# Shaping an antibody to the Tsi6 surface

A glutamate sits in a loop of the target, a Tsi6 family immunity protein from Gammaproteobacteria, where both chains of an antibody Fv reach it. Helices and another loop complete the site. All structures and binding effects here are inferred by computation, not observed.

Target: MDTAQQIEWAAKQVEALPHELSWRTSVLRQLQYCQAVLSGTEPPERLEELTMGIIAVRELEGWQPEELPSTISAVQYELQQRYLPYAAKVRLGIHRRT

Starting Fv: VH: DVQLQESGPSLVKPSQTLSLTCSVTGDPNPFVLWSWIRKFPGNRLEYMGYVFYGGYIEYNPSLKSRISITRDTSKNQYYLDLNSVTTEDTATYYCANDQTGYWGQGTLVTVSA VL: DIVLTQSPATLSVTPGNSVSLSCRASQSVSFKLHWYQQKSHESPRLLIKAATQLESGIPSRFSGSGSGTDFTLSINSVETEDFGMYFCQQFYSSHSTFGGGTKLEIK

The two are predicted to dock like this:
């Protein structure tokens, strides 16, 4: 799946979760923002503010499907790598070295 | 395949800082919690804290005043610093990604005068 | 902290018999509980994820049940390699905790 397909799939899975989960709406809003960045309708500067990756890994462990936390985290990482400037990547500790 | 290995001193004096390194090899999944866990004599396990990509770190509240977990993304290394140790900090220290069941072999650190 | 109480502390069993190990949480942890085995001089080995999910490569004689506050690890027809320590871990709260362990030993 490409990143846009991953966002759509992940949003569907999160929408199916119990509505009383306090973080559910936040994760959905962040996925929607990521889709808007990919489509060019939102600027990428707020990608540095994403928390959906840590929320997913911490809160979704043990839920089904098992790949949902890693998919959400991978979307965040991919977009941050693609669109954030070097200085922001350094602040987040995601700057890659070869 | 992912491999984790702890390294550092096996003996530390009271009041000093215990410093350990976790080296990760293979093709690590960056989207996991990289945790430090210790096992005391008598088989009690304690979760010490974790680091996650994007600057997220969480510490065990009982250790929060003296623990630091950091990483070097260029080396695939994660670090534990535990300040002001006492003999009660004698334990086997593990680095782990407990979500995927990958644990290092563990390193025994003895705190003794 | 969420306290996990494992019982019994020690369980003696003749190989071939079946056993159940208990883990009780001080508050609900939903299904967010792992089971580990640790043999002498080895690292912990993940057996059961999320209360009931058998980890890949773990023999089917191991199973997990329960939710909320009461959890059980079952071993059908204990084999000699099964002796050692067993721990539960909750990952429900932001501060994960472990149970005190159950030692499974030969009778």

Numbering runs sequentially along each chain. Each mutant is compared with the working design, the best so far.

## 1. Heavy-chain Phe52→Tyr + light-chain Val29→Ile

Heavy-chain Phe52, in CDR-H2, packs against target Gly53, Ile54 and Val57, while light-chain Val29 has no steady target contact. What follows when both grow slightly?

The pair is predicted to be advantageous and becomes the working design. Tyr52 keeps the packing and adds hydrogen bonds to target Ser73 and the Gly53 backbone, though heavy-chain Tyr56 loses one. Ile29 stays off the target, so the new hydroxyl is the likelier cause, but neither swap is tested alone.

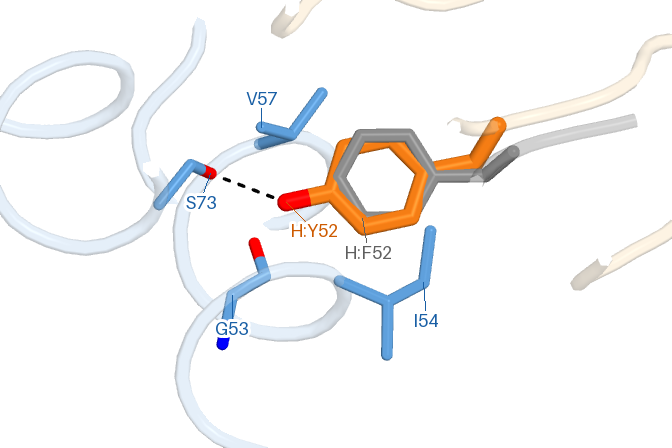
Heavy-chain Phe52→Tyr, old side chain gray and new orange, with target Gly53, Ile54, Val57 and Ser73 in blue. The close-ups each come from a single predicted structure, whose polar contacts are dashed; the text follows the consensus of the predictions, so the two can differ.

## 2. Heavy-chain Tyr50→Leu

Tyr50 only grazes target Ile54 and Arg58. Can leucine take its place?

The swap is predicted to be damaging. Leu50 makes no steady contact, and heavy-chain Gln99 loses its hydrogen bond to target Glu61. The ring may help position its neighbors.

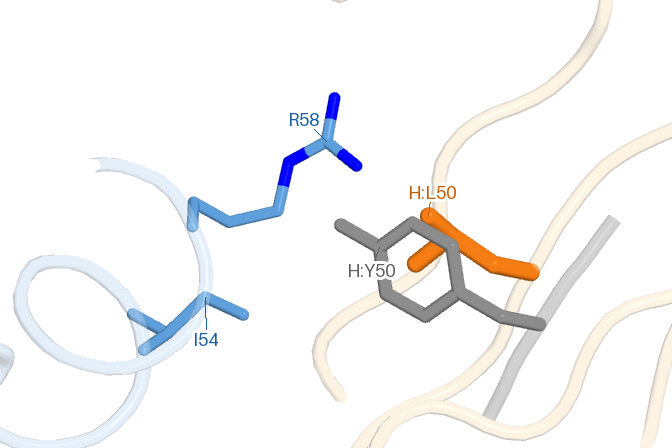
Heavy-chain Tyr50→Leu near target Ile54 and Arg58.

## 3. Light-chain Lys32→Ile

Lys32, in CDR-L1, hydrogen-bonds to the backbone of target Glu59. How does a hydrophobic side chain fare here?

It is predicted to be severely damaging, and the complex cannot be modelled with confidence. Isoleucine has neither a side-chain donor nor a positive charge, both of which probably suit this acidic stretch.

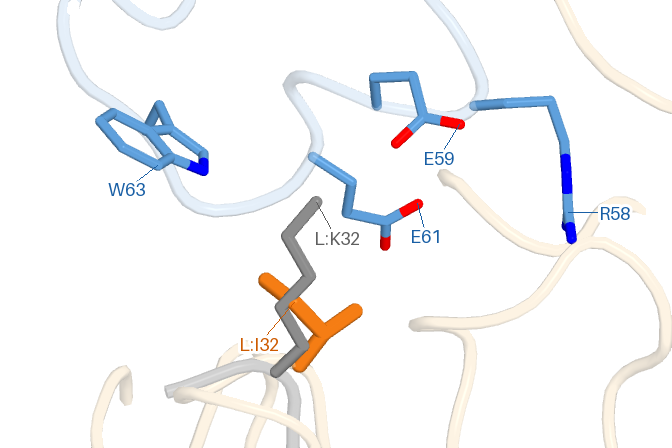
Light-chain Lys32→Ile with target Arg58, Glu59, Glu61 and Trp63.

## 4. Light-chain Phe91→Tyr

Phe91, in CDR-L3, lies against target Glu61. What does adding a hydroxyl do?

The prediction is that it is damaging. Tyr91 keeps the packing and bonds to the Glu61 backbone, and other light-chain contacts form, but heavy-chain Gln99 loses its bond to the target Val57 backbone. That trade may be unfavorable in this design.

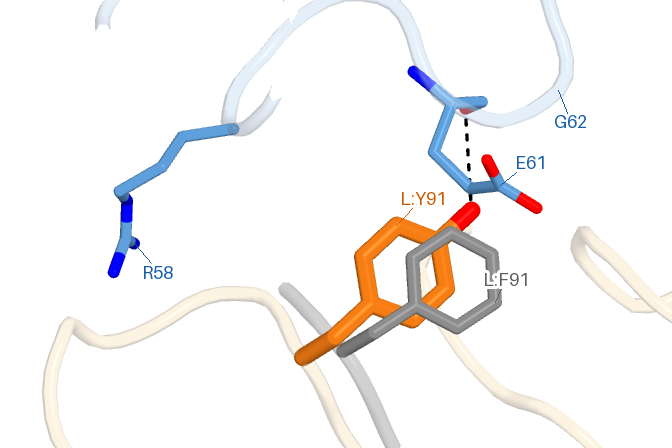
Light-chain Phe91→Tyr beside target Arg58, Glu61 and Gly62.

## 5. Heavy-chain Phe31→Tyr + light-chain Phe31→Asn

The heavy-chain ring rests on target Ser73, Ala74 and Tyr77, the light-chain ring on Gly62 and Trp63. What if both positions become more polar?

Together the swaps are predicted to be damaging. Tyr31 keeps the same partners, while Asn31 has no steady contact. Heavy-chain Tyr52 loses its bond to target Gly53, and light-chain Lys49 its salt bridge to target Glu66. Either swap could be responsible.

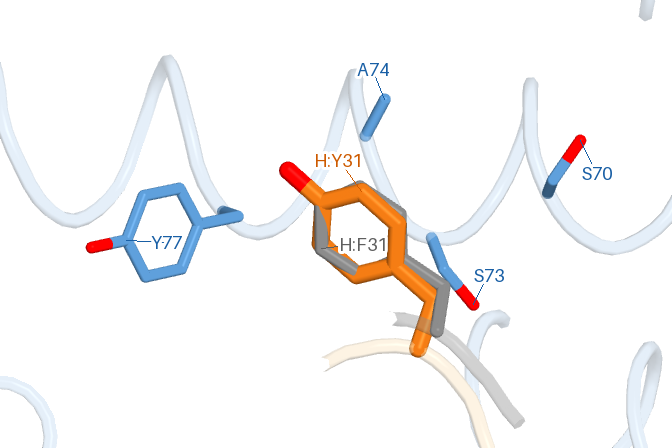
Heavy-chain Phe31→Tyr with target Ser70, Ser73, Ala74 and Tyr77.

## 6. Heavy-chain Gln99→Ile

Gln99, in CDR-H3, packs on target Glu61 and hydrogen-bonds to both it and the Val57 backbone. Is isoleucine a suitable substitute?

This mutant's swap is predicted to be damaging. Ile99 packs on Val57 but can make neither bond, and a hydrophobic contact apparently does not repay the loss.

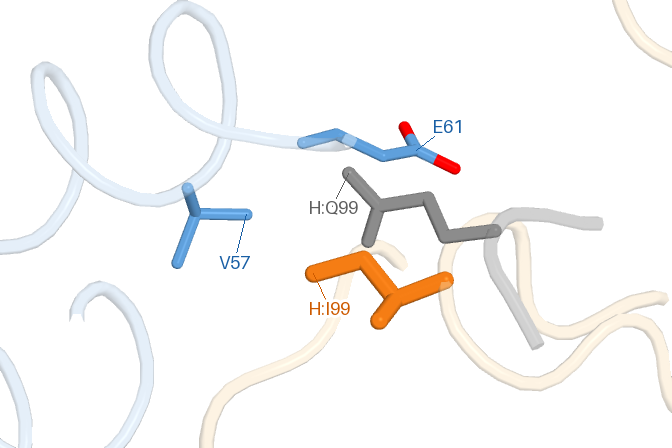
Heavy-chain Gln99→Ile between target Val57 and Glu61.

## 7. Heavy-chain Tyr52→Glu + Tyr53→Glu

Tyr52 covers target Gly53, Ile54 and Val57 and bonds to Gly53 and Ser73. Tyr53 packs on target Tyr77 and Ile94 and bonds to the Ser73 and Tyr77 backbones. How do two carboxylates compare?

They are predicted to be severely damaging, leaving no reliable binding arrangement. Putting charges against this largely uncharged patch is probably costly, although the two effects cannot be separated.

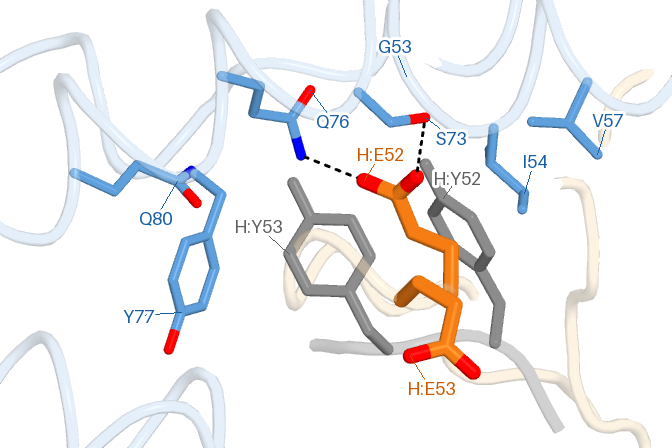
Heavy-chain Tyr52→Glu + Tyr53→Glu with target Gly53, Ile54, Val57, Ser73, Gln76, Tyr77 and Gln80.

## 8. Heavy-chain Tyr52→Gly

Tyr52 bridges the target helices carrying Ile54 and Ser73. What happens without its side chain?

Removing it is predicted to be severely damaging, and no dependable model of the complex emerges. Glycine presumably leaves a hole where the ring was and may loosen CDR-H2.

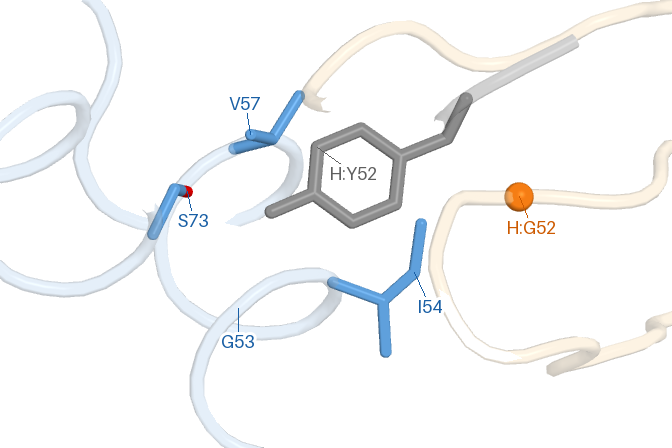
Heavy-chain Tyr52→Gly with target Gly53, Ile54, Val57 and Ser73.

## 9. Heavy-chain Gly55→Asn

Gly55 makes only glancing contact with target Leu92. What does a small amide bring?

Asparagine is predicted to be advantageous and joins the working design. It hydrogen-bonds to the target Arg91 backbone, pairs backbone to backbone with Leu92, and packs on Leu92 and Gly93. Contacts elsewhere shift both ways. Asparagine can adopt turn conformations often taken by glycine, so it may add interactions without straining the loop.

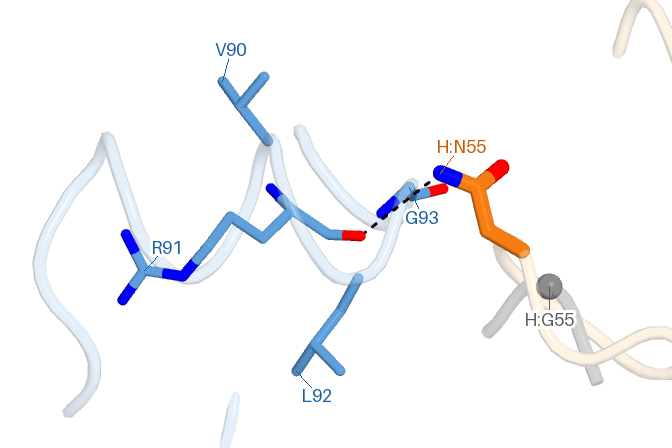
Heavy-chain Gly55→Asn beside target Val90, Arg91, Leu92 and Gly93.

## 10. Light-chain Phe91→Tyr

Phe91 still packs on target Glu61. How does tyrosine fare with heavy-chain Asn55 present?

Here it is predicted to be tolerated, with no clear gain, so phenylalanine stays. Tyr91 packs on Glu61 without the backbone bond, and heavy-chain Gln99 keeps its contacts. The swap's effect seems to depend on the rest of the design.

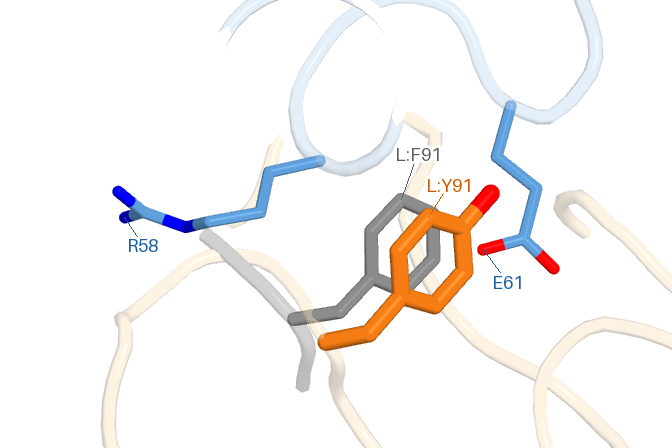
Light-chain Phe91→Tyr with target Arg58 and Glu61.

## 11. Heavy-chain Tyr52→Ser

Tyr52 both packs on target Gly53, Ile54 and Val57 and bonds to Gly53 and Ser73. What does a hydroxyl without the ring achieve?

Serine is predicted to be severely damaging. It scarcely reaches Ile54, and heavy-chain Asn55 loses both bonds to the target loop, although heavy-chain Gly54 gains one. The ring likely fills the space while holding the hydroxyl within reach of its partners.

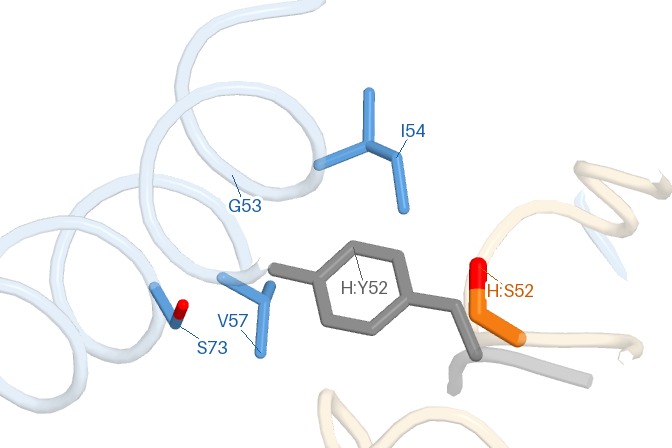
Heavy-chain Tyr52→Ser with target Gly53, Ile54, Val57 and Ser73.

## 12. Heavy-chain Asn29→Ser + light-chain Phe31→Val

Asn29 brushes target Ser70, and Phe31 packs on target Trp63. What comes of shrinking both?

The combination is predicted to be damaging. Neither new residue holds a steady contact, and heavy-chain Gln99 loses both hydrogen bonds. That indirect loss may matter, but it cannot be traced to either swap.

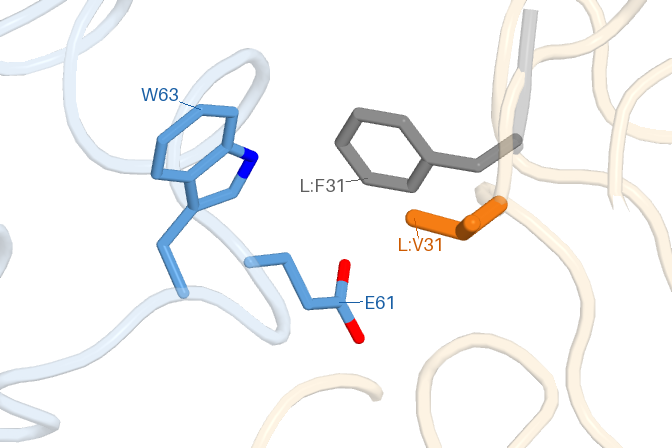
Light-chain Phe31→Val near target Glu61 and Trp63.

## 13. Heavy-chain Gly54→Arg

Gly54 lightly touches target Leu92, Gly93 and Ile94. What does a long, charged side chain do here?

Arginine is predicted to be damaging. It packs on Gly93 but forms no salt bridge, and neighboring Asn55 loses its backbone pairing with target Leu92. The bulk may distort this close approach between loops.

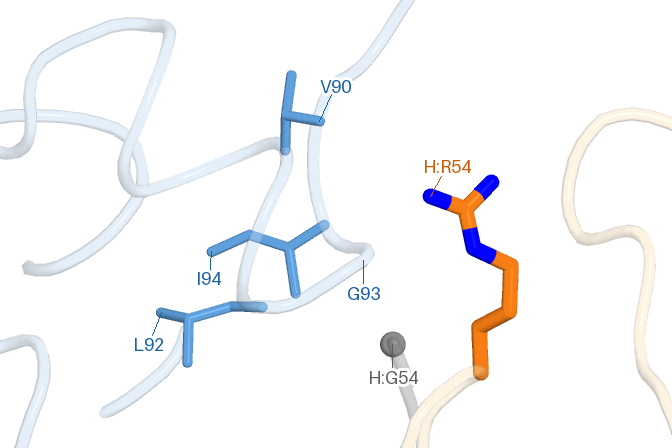
Heavy-chain Gly54→Arg beside target Val90, Leu92, Gly93 and Ile94.

## 14. Heavy-chain Tyr53→Met

Tyr53 now hydrogen-bonds to target Gln76 and Gln80 and packs on Tyr77 and Ile94. How does a flexible, nonpolar side chain compare?

Methionine is predicted to be advantageous and enters the working design. It gives up those bonds and packs along target Ser73, Gln76 and Tyr77, while several light-chain contacts shift. It may fit the helix more snugly, and exposed hydrogen bonds often add little because water competes for them.

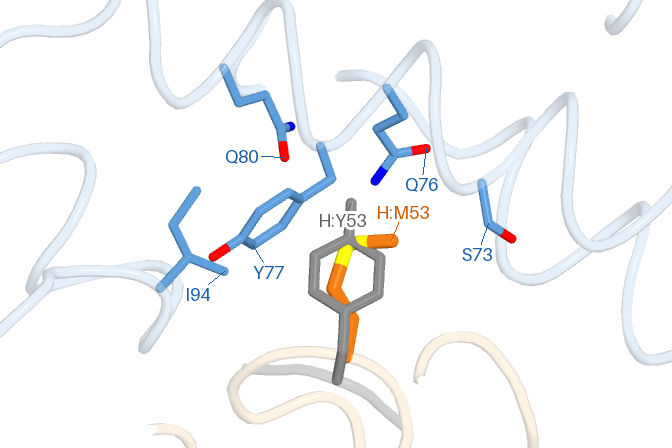
Heavy-chain Tyr53→Met with target Ser73, Gln76, Tyr77, Gln80 and Ile94.

## 15. Light-chain Phe31→His

Phe31 rests on target Gly62 and Trp63. What changes with a smaller, polar ring?

Histidine is predicted to be tolerated, but offers no clear gain and is not kept. It makes no steady contact, and light-chain Lys32 trades its backbone bond to target Glu59 for a salt bridge. Phe31's packing thus looks dispensable, so its loss alone may not explain mutants 5 and 12.

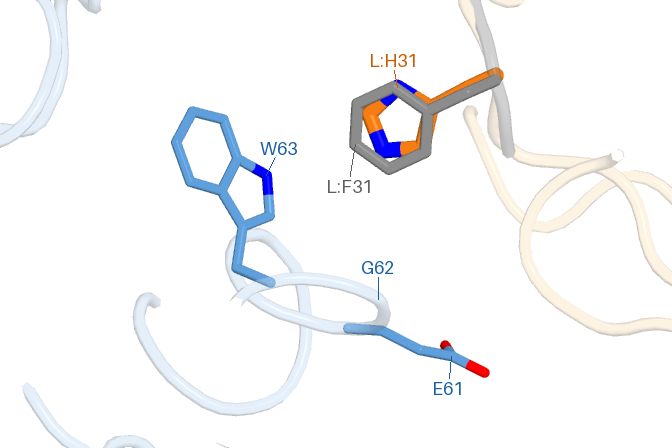
Light-chain Phe31→His near target Glu61, Gly62 and Trp63.

## What the predictions favor

The best design is mutant 14, carrying heavy-chain Phe52→Tyr + Tyr53→Met + Gly55→Asn and light-chain Val29→Ile. It is predicted to be far better than the start, with a confidently modelled interface.

Final Fv: VH: DVQLQESGPSLVKPSQTLSLTCSVTGDPNPFVLWSWIRKFPGNRLEYMGYVYMGNYIEYNPSLKSRISITRDTSKNQYYLDLNSVTTEDTATYYCANDQTGYWGQGTLVTVSA VL: DIVLTQSPATLSVTPGNSVSLSCRASQSISFKLHWYQQKSHESPRLLIKAATQLESGIPSRFSGSGSGTDFTLSINSVETEDFGMYFCQQFYSSHSTFGGGTKLEIK

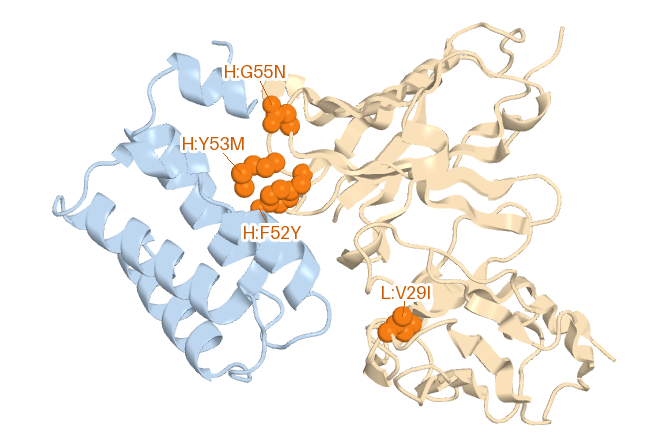
The final complex, target pale blue and binder pale orange, with side chains that differ from the start as orange spheres.

Against the target's helices, the predictions favor a large aromatic at heavy-chain 52, apparently best as tyrosine, with methionine at 53 and tyrosine retained at 50. Facing the loop around target Leu92, they favor heavy-chain Gly54 followed by Asn55.

Around target Glu59 and Glu61, they favor hydrogen-bond donors, especially heavy-chain Gln99 and light-chain Lys32. Light-chain 91 gains nothing from a hydroxyl, and light-chain 31 accepts histidine.

They argue against small residues at heavy-chain 52, paired acids at 52 and 53, arginine at 54, and hydrophobic replacements for the donors facing the target's glutamates.